Redesigning an antibody against a DUF4258 protein

The target is a DUF4258 domain-containing protein from Lachnospiraceae, and the sequence used may be just one domain of it. The binder is an antibody Fv with a heavy chain (HC) and a light chain (LC). All structures and effects on binding described here are computed, and none has been tested by experiment.

Target sequence: MVNVTKHAYKRMKERCGYSKSTCQRMAEKAFAEGVSHADVSGRLDKYFYQLYCYDYSANNLRIYGEFVYVFSDHNLVTVMLLPNDLKNSVKKTMNIKRKVST

Starting antibody: VH: QVQLQESGPGLVKPSETLSLTCTVSGGSVSSGPRSWIRQPPGKGLEWIGYILNTGKAYYNPSLKSRVTISVDTAKNQFSLNLNSVTAADTAVYYCARGSTQKIDEGGSYQVMDVWGQGTPVTVSS VL: DIVMTQSPLSLPVTPGEPASMSCRSSQSLVNDFGLTMLDWYLQKPGQSPQLLIYLASNRFSGVSDRFSGSGSGTNFTLKISRVEAEDVGVYYCMQRVDIEITFGPGTKVDIK

The predicted pose of the binder on its target:
Amino acid sequence: MVNVTKHAYKRMKERCGYSKSTCQRMAEKAFAEGVSHADVSGRLDKYFYQLYCYDYSANNLRIYGEFVYVFSDHNLVTVMLLPNDLKNSVKKTMNIKRKVST
Amino acid sequence: QVQLQESGPGLVKPSETLSLTCTVSGGSVSSGPRSWIRQPPGKGLEWIGYILNTGKAYYNPSLKSRVTISVDTAKNQFSLNLNSVTAADTAVYYCARGSTQKIDEGGSYQVMDVWGQGTPVTVSS
Amino acid sequence: DIVMTQSPLSLPVTPGEPASMSCRSSQSLVNDFGLTMLDWYLQKPGQSPQLLIYLASNRFSGVSDRFSGSGSGTNFTLKISRVEAEDVGVYYCMQRVDIEITFGPGTKVDIK
């Protein structure tokens, strides 16, 4: 179970329009199912690297849906919009991840 | 406050593996990128590699086939292994770690600001 | 691959006077978040490198306001407004815009 910080709830409301109960459910899904640093190569790898350099608390990143979920371990710190030019790369990575799991 | 100390052999024979350990004190080994840098005698700084808090490691392409960086969180250490050394690997080896600089709200930035004192390594018969 | 160059390679200085050195990169150091990924280090004789300037223009904590960094894109300058004897050493610029880290060759600052 992930912990959604007070700051992260504020960011999810501002950037995603989520209710408090939706924030918790989406954070859990992102943690469990999201594209992680281990799943990526190429442009996504560079993006994760640059985001880590920008926000050092981002030791556990997940891309799920249209958002980047920034975790510090099990604590959701903030949420960012996924850049449009990376959406196709994420779709490809997610398709591969879903086919390989199980 | 945070201090890094390199340890390991000062003399390594050609074709053997160079193994160095960086011990972190006054802070967590997991609080930023953990890096190795070297400096050959009378020359500039050369990046060897780093390992991020995400577990992803990156290496200088010229060394990638021979180098491994690892973390031991229980001992609060990170390590360098460089295989098949030659005289060209003679250098002072530094460990370094990133720390956080908060610049504005929503942005914090990792800088490589904490360095060990360096450990000289000679590769010789 | 990003090539870093520095000039001059040797910079004799007189205490009390200003000094200036440059760093150039073969590619832009601005990342996708708009950050200029260029840091400056000083390595004093017999010491490990110490951070002076990060993100091209930000002084690191405890660094004298005599030091200033400027530039963006591919051209960067480090200035010392009044040189002191303790400023002797080799100044390195370092890029990390991509995954690979590259240091410049260094500018050696010595008292005339």
């Amino acid at each position: 179970m992930v912990n959604v910080t007070k700051h992260a709830y504020k960011r999810m409301k501002e950037r995603c329009g989520y209710s408090k109960s939706t924030c918790q459910r989406m954070a859990e899904k992102a943690f469990a199912e999201g594209v992680s640093h281990a799943d990526v190569s190429g442009r996504l790898d560079k993006y994760f690297y640059q985001l880590y350099c920008y926000d050092y608390s981002a030791n556990n990143l997940r891309i799920y849906g249209e958002f980047v979920y920034v975790f510090s371990d099990h604590n959701l710190v903030t949420v960012m919009l996924l850049p449009n030019d990376l959406k196709n790369s994420v779709k490809k990575t997610m398709n591969i991840k879903r086919k390989v799991s199980t | 406050q945070v201090q890094l100390q390199e340890s390991g052999p000062g003399l390594v024979k050609p074709s053997e593996t160079l193994s160095l350990t960086c011990t972190v004190s006054g802070g967590s080994v997991s609080s930023g990128p953990r890096s190795w840098i070297r400096q050959p005698p009378g020359k500039g700084l050369e990046w060897i590699g780093y390992i991020l808090n995400t577990g992803k490691a990156y290496y200088n392409p010229s060394l990638k086939s021979r180098v491994t960086i690892s973390v031991d969180t229980a001992k609060n250490q990170f390590s360098l292994n460089l295989n098949s050394v030659t005289a060209a690997d003679t250098a002072v080896y530094y460990c370094a770690r990133g720390s956080t600089q908060k610049i504005d709200e929503g942005g914090s930035y990792q800088v490589m600001d904490v360095w060990g004192q360096g450990t000289p390594v000679t590769v010789s018969s | 691959d990003i090539v870093m160059t520095q000039s001059p390679l040797s910079l004799p200085v007189t205490p009390g006077e200003p000094a200036s050195m440059s760093c150039r990169s073969s590619q832009s150091l601005v990342n996708d978040f708009g950050l200029t990924m260029l840091d400056w280090y000083l390595q004093k004789p017999g010491q490990s490198p110490q951070l002076l300037i990060y993100l091209a223009s930000n002084r690191f904590s405890g660094v004298s306001d005599r030091f200033s960094g400027s530039g963006s894109g591919t051209n960067f300058t480090l200035k010392i407004s009044r040189v002191e004897a303790e400023d002797v050493g080799v100044y390195y610029c370092m890029q990390r815009v991509d995954i690979e880290i590259t240091f410049g060759p260094g500018t050696k600052v010595d008292i005339k």

The site is a largely helical patch between target residues H37 and N59. Antibody residues carry the prefix HC or LC, and residues without a prefix belong to the target. Numbering runs sequentially along each chain and follows no antibody scheme. The starting design, which the model cannot place reliably on the target, is the first lead. Each trial is made from the current lead and compared with it.

Trial 1. What happens with HC Y58→W / HC Y109→T / LC D32→E? Result: the variant scores below the current lead. The substitutions enlarge an aromatic ring in CDR-H2, remove one from CDR-H3 and lengthen an acidic side chain in CDR-L1. Neither design has a reliable binding orientation, so contacts cannot explain the drop.

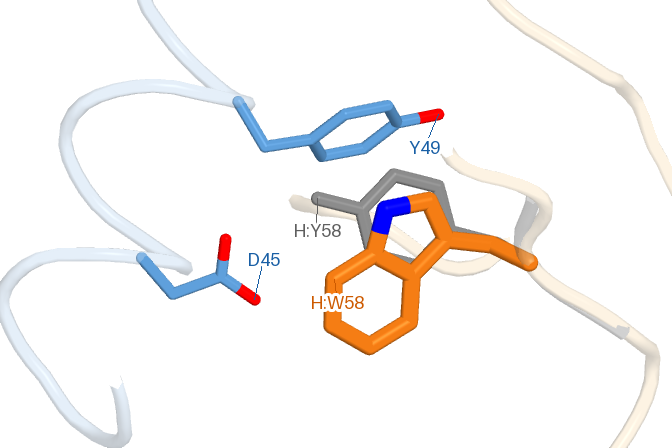
HC Y58→W near target D45 and Y49, with the old binder laid onto the new pose, the old side chain gray, the new one orange and target residues blue. These views use one predicted model apiece and draw its polar contacts as dashes; the text goes by what most predictions agree on, which may be fewer bonds.

Trial 2. How does HC G107→E / HC S108→D / LC F33→Y fare? Result: predicted affinity decreases. CDR-H3 gains adjacent negative charges and loses a flexible glycine, while a CDR-L1 ring gains a hydroxyl. The placement remains uncertain, leaving no way to tell which change is costly. The starting design stays in the lead.

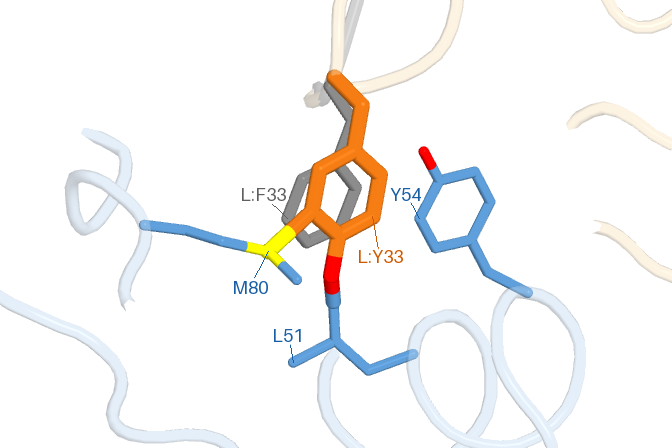
LC F33→Y with target L51, Y54 and M80, the old binder laid onto the new pose.

Trial 3. What does HC L52→K / HC Y58→L do? Result: the design ranks worse and is set aside. Both substitutions lie in CDR-H2, where a hydrophobic side chain becomes positively charged and an aromatic one becomes aliphatic. Again there are no dependable contacts to interpret.

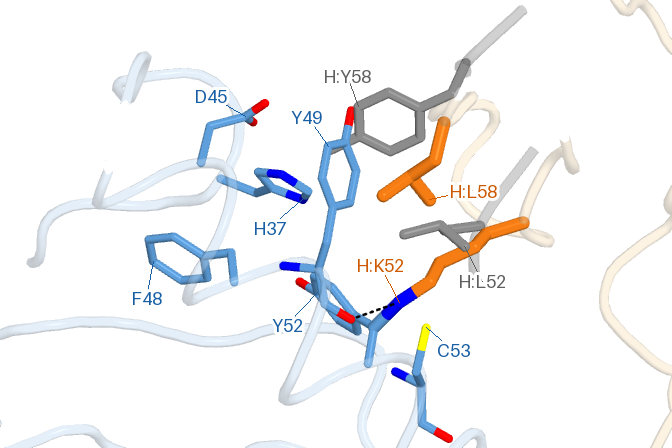
HC L52→K / HC Y58→L with target H37, D45, F48, Y49, Y52 and C53.

Trial 4. What follows from HC L52→G / HC G107→H / LC L35→H? Result: the ranking is about the same, and the lead is unchanged. CDR-H2 loses a side chain, while CDR-H3 and CDR-L1 each acquire a polar ring. With the antibody still lacking a settled position, the tie says little about what these sites tolerate in a complex.

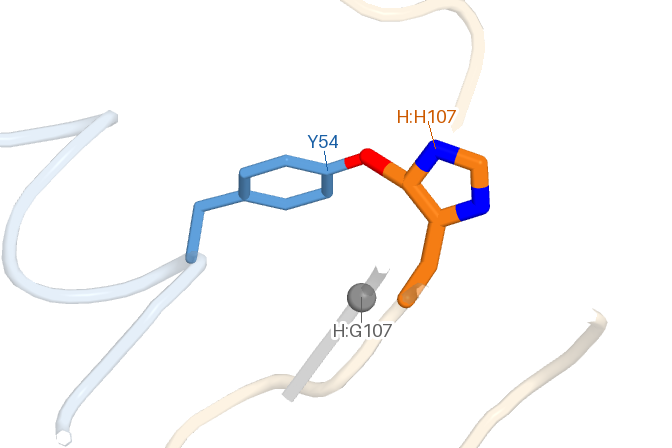
HC G107→H beside target Y54.

Trial 5. Where does HC G32→Y / HC Y109→Q / LC I99→N leave the design? Result: predicted affinity is roughly unchanged. A ring is added to CDR-H1, and amides replace a ring in CDR-H3 and a hydrophobic side chain in CDR-L3. No credible complex emerges, and the starting design remains the lead.

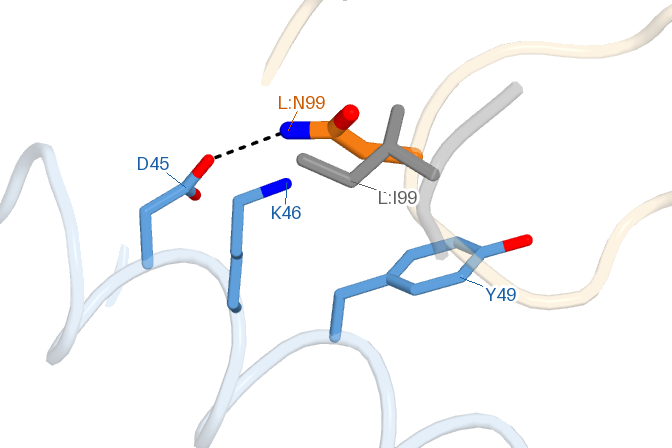
LC I99→N with target D45, K46 and Y49.

Trial 6. What is the effect of HC N53→Q / LC D32→I? Result: the variant scores above the current lead and replaces it. The model now places the antibody with some confidence. In CDR-H2, HC Q53 hydrogen bonds to the backbone of Y52, Y56 and A58 and lies against Y52, Y56 and N59, while its own backbone also bonds to Y56. In CDR-L1, LC I32 rests on Y47 and Q50. Glutamine's extra reach may bring its amide to the target backbone, and isoleucine plausibly suits a tyrosine face better than charged aspartate does. Since they arrive together, neither can take sole credit.

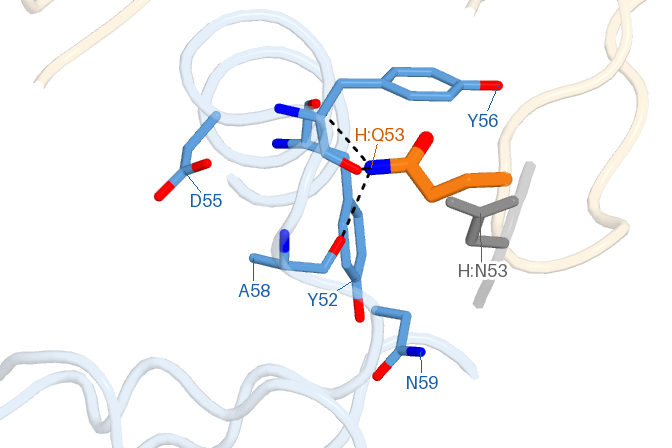
HC N53→Q with target Y52, D55, Y56, A58 and N59.

Trial 7. How does the model respond to HC P33→F / HC T54→S? Result: the modelled interface improves, and both substitutions are carried forward. In CDR-H1, HC P33 touched Y56, whereas HC F33 lies against Y49 and C53. In CDR-H2, HC T54 met Y52 and N59, while HC S54 keeps Y52 and both touches and hydrogen bonds to H37. Nearby, HC K56 gains hydrogen bonds to the backbone of H37 and V40, and HC Y58 settles against H37. In exchange, the backbones of HC G32 and HC Q53 lose their bonds to Y56, and HC Y50 loses its bond to Y49. The heavy chain appears to shift toward H37, perhaps helped by the smaller serine and the new ring's broad nonpolar surface.

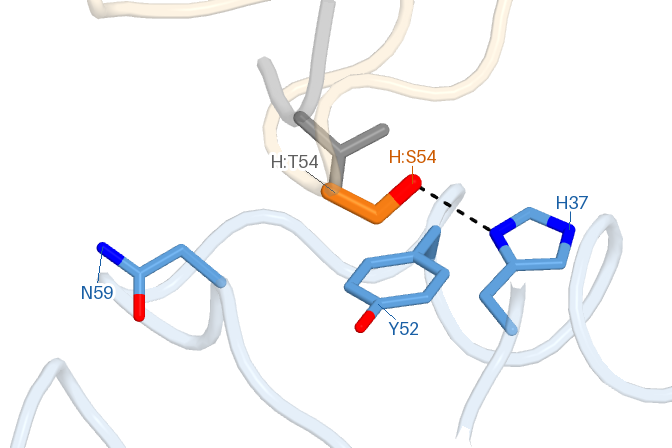
HC T54→S with target H37, Y52 and N59.

Trial 8. What comes of HC T100→S / LC M37→V / LC R96→S? Result: by the model, this design is more likely to bind, and it becomes the lead. In CDR-H3, HC T100 only grazed D55, but HC S100 sits against it and forms a hydrogen bond, a natural pairing of hydroxyl and carboxylate. HC I103 also comes to rest on Y54. LC V37 in CDR-L1 gives up methionine's faint contact with C53, and LC S96 in CDR-L3 keeps the backbone hydrogen bond that arginine made to Y49. Trimming these side chains may let the loops seat more closely, although their individual effects are unresolved.

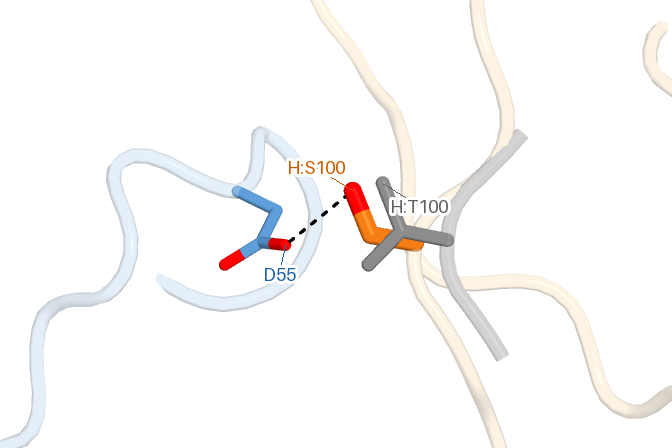
HC T100→S beside target D55.

Trial 9. What does HC G107→P / HC Y109→V / LC F33→W bring? Result: predicted affinity decreases, so the lead stands. HC P107 meets Y54 more fully than glycine did, but HC V109 loses the tyrosine's contacts with C53 and Y54. LC F33 spanned Q50, L51 and Y54, whereas tryptophan keeps only Y54. Also lost are the backbone-to-backbone hydrogen bond from HC Q110 to C53, the contact of HC I103 with Y54, and that of LC I32 with Y47. New interactions of HC Y50 and HC Y58 with Y49 apparently fail to compensate. Valine may be too short for its place, and tryptophan too bulky.

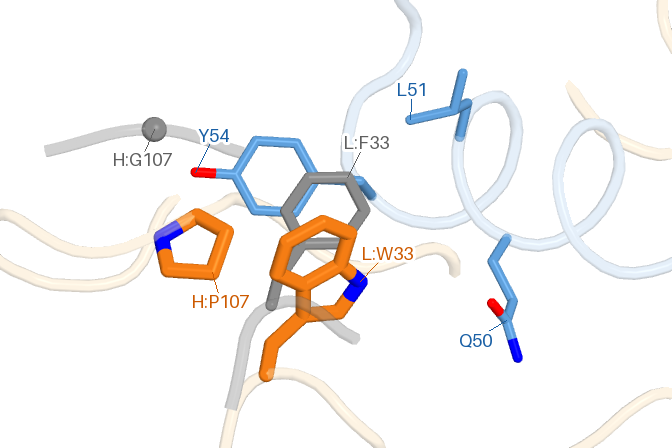
LC F33→W / HC G107→P with target Q50, L51 and Y54.

Trial 10. How does HC F33→Y / HC I103→V / LC F33→L compare? Result: it scores below the current lead. HC Y33 no longer holds Y49 and C53, the shorter HC V103 falls away from Y54, and LC L33 retains Y54 without Q50 or L51. HC Q110 picks up a contact with Y56. Each substitution is chemically conservative, yet each sheds packing, which suggests that exact shape matters here as well as hydrophobicity.

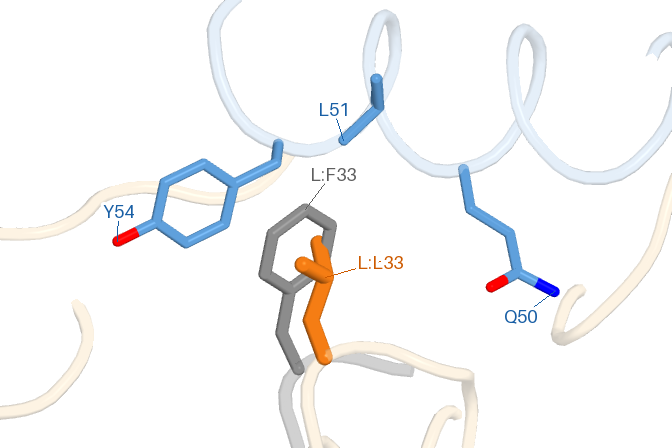
LC F33→L with target Q50, L51 and Y54.

Trial 11. What happens with HC A57→I / HC Y109→F / LC F60→L? Result: the design ranks better and takes the lead with all three substitutions. HC F109 covers C53 and Y54 just as tyrosine did, so the hydroxyl seems unnecessary for that packing. HC position 57 in CDR-H2 and LC position 60 in CDR-L2 make no lasting target contact before or after. The contacts therefore leave the gain unexplained.

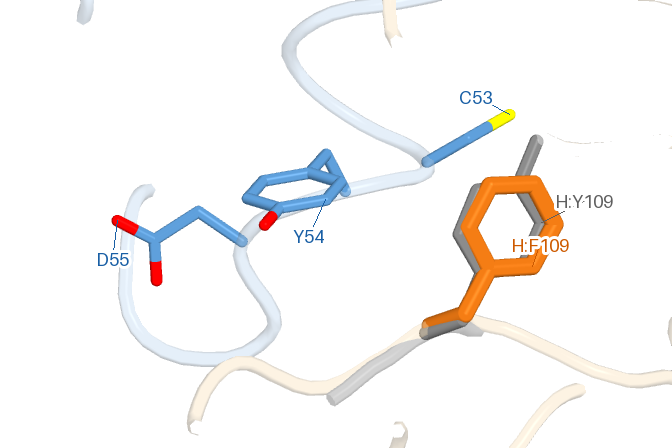
HC Y109→F with target C53, Y54 and D55.

Trial 12. What is the effect of HC S108→L / LC F33→Y / LC S96→G? Result: the modelled interface deteriorates, and the variant is dropped. HC L108 merely brushes C53, Y54 and D55, as serine did, and LC G96 preserves the backbone bond to Y49. The visible loss is at LC Y33, which keeps Y54 but leaves Q50 and L51. Tryptophan and leucine showed the same pattern, suggesting that phenylalanine fits this spot best, though none of these replacements was tried alone.

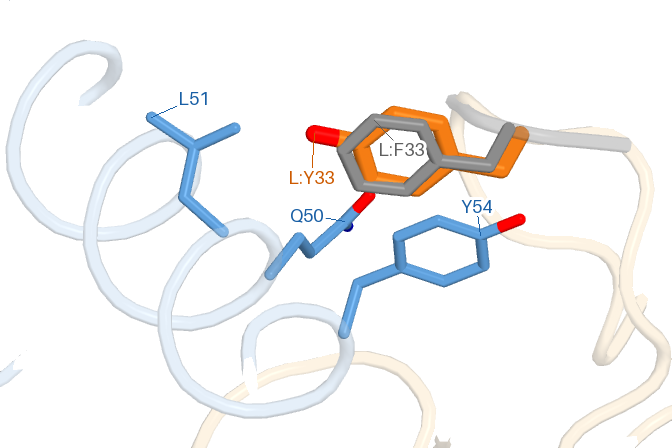
LC F33→Y with target Q50, L51 and Y54.

Trial 13. Where does HC L52→K / HC F109→L / LC L35→I lead? Result: the variant is far less likely to bind, by the model, and is discarded. In the lead, HC L52 lies against Y49 and Y52, HC F109 against C53 and Y54, and LC L35 against Y54. After the substitutions, the model can no longer place the antibody reliably. Burying a lysine charge among tyrosines could be costly, as could reshaping the side chains around Y54, but these causes cannot be separated.

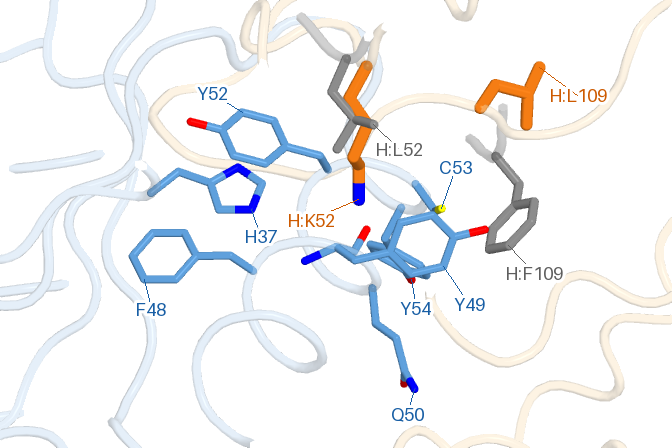
HC L52→K / HC F109→L with target H37, F48, Y49, Q50, Y52, C53 and Y54, the variant laid onto the earlier design's pose.

Trial 14. What does HC S31→K / HC L52→I / LC D98→N do? Result: it scores about level with the current lead, which is retained. HC K31 in CDR-H1 skims Y56, where serine had no stable contact. HC I52 keeps Y52 and trades Y49 for H37. In CDR-L3, LC N98 preserves aspartate's hydrogen bond to Q50 but loses its contact with K46. HC Q53 gains a bond to the Y56 backbone, and HC Q110 touches Y56. Gains and losses may cancel, but the tie is consistent with HC position 52 accepting another branched hydrophobic residue and LC position 98 accepting a neutral amide.

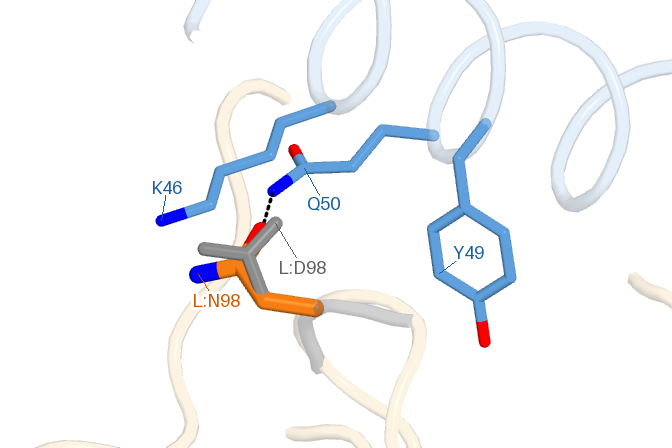
LC D98→N with target K46, Y49 and Q50.

Trial 15. How does HC S54→T / LC S96→R fare? Result: predicted affinity decreases, leaving the lead in place. Both substitutions restore starting residues. LC R96 keeps the backbone bond to Y49, but HC T54 loses H37 and touches only Y52. HC K56 also loses its bond to the H37 backbone, HC L52 leaves Y49, and HC Q53 switches its backbone partner from Y52 to A58. HC G32 and HC Q110 gain interactions with Y56. This partly reverses the shift in trial 7 and suggests that threonine's methyl group hinders the approach to H37, although arginine may contribute to the drop.

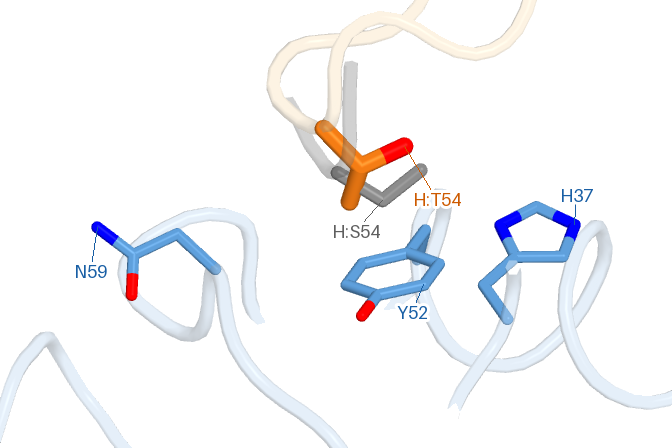
HC S54→T with target H37, Y52 and N59.

Trial 16. What follows from HC Y50→E / LC D98→Y? Result: the design ranks worse and is not kept. In CDR-H2, HC E50 replaces ring packing against Y49 with a hydrogen bond. LC Y98 still touches K46 but loses the bond to Q50. HC Y58 gains contact with Y49, while LC S96 loses its backbone bond to that residue. The surroundings of Y49 may favor a ring over a charge, and tyrosine may be too large to bond with Q50 as aspartate and asparagine do.

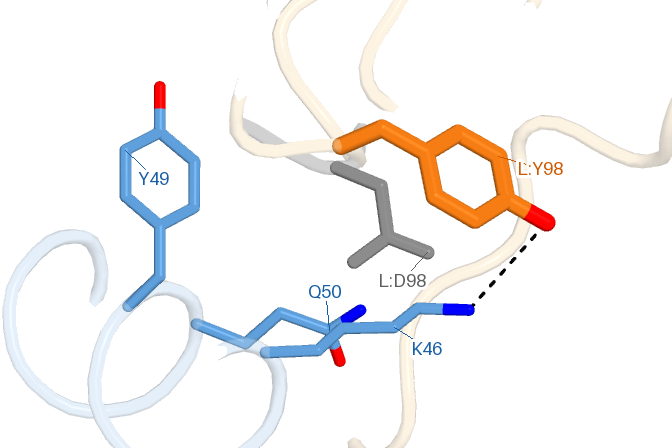
LC D98→Y with target K46, Y49 and Q50.

The best design overall comes from trial 11 and carries HC P33→F / HC N53→Q / HC T54→S / HC A57→I / HC T100→S / HC Y109→F / LC D32→I / LC M37→V / LC F60→L / LC R96→S. It scores far above the starting design, with moderate confidence in its modelled interface.

Final antibody: VH: QVQLQESGPGLVKPSETLSLTCTVSGGSVSSGFRSWIRQPPGKGLEWIGYILQSGKIYYNPSLKSRVTISVDTAKNQFSLNLNSVTAADTAVYYCARGSSQKIDEGGSFQVMDVWGQGTPVTVSS VL: DIVMTQSPLSLPVTPGEPASMSCRSSQSLVNIFGLTVLDWYLQKPGQSPQLLIYLASNRLSGVSDRFSGSGSGTNFTLKISRVEAEDVGVYYCMQSVDIEITFGPGTKVDIK

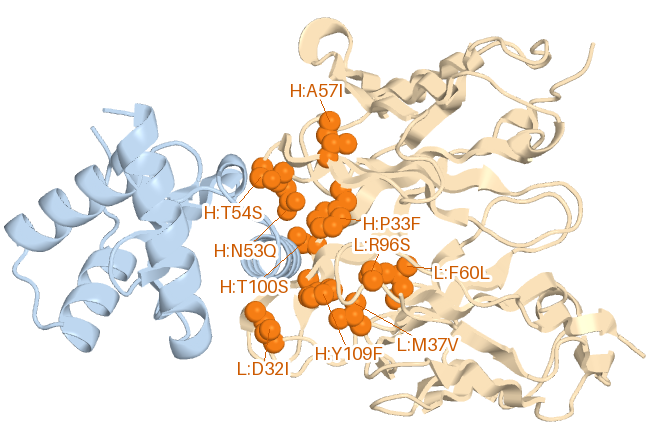
The whole final complex, with the target pale blue, the binder pale orange and side chains that differ from the start as orange spheres.

The predictions favor well-fitted hydrophobic cover for the target's tyrosine-rich helical face. HC F33, HC Y50 and HC L52 gather around Y49, while HC I103, HC F109, LC F33 and LC L35 surround Y54. LC I32 covers Y47 and Q50, and LC I99 meets D45, K46 and Y49. Phenylalanine is the preferred residue among those tried at position 33 of both chains and at HC position 109.

Around this core, the model favors precise polar contacts: glutamine at HC position 53 to reach the Y52 backbone, a small serine at HC position 54 for H37, and aspartate or asparagine at LC position 98 for Q50. HC K56 forms a salt bridge with D45 and bonds to the backbone of H37 and V40, while HC Y58 bonds to H37 and D45. The backbones of HC Q110, LC I32, LC S96 and LC V97 add hydrogen bonds to C53, Q50 and Y49.

The predictions argue against charges at HC positions 50 and 52, aliphatic replacements for HC F109, reshaping LC F33, and extra bulk at HC position 54 or LC position 98. Because every trial combines substitutions, these preferences remain inferences about individual positions.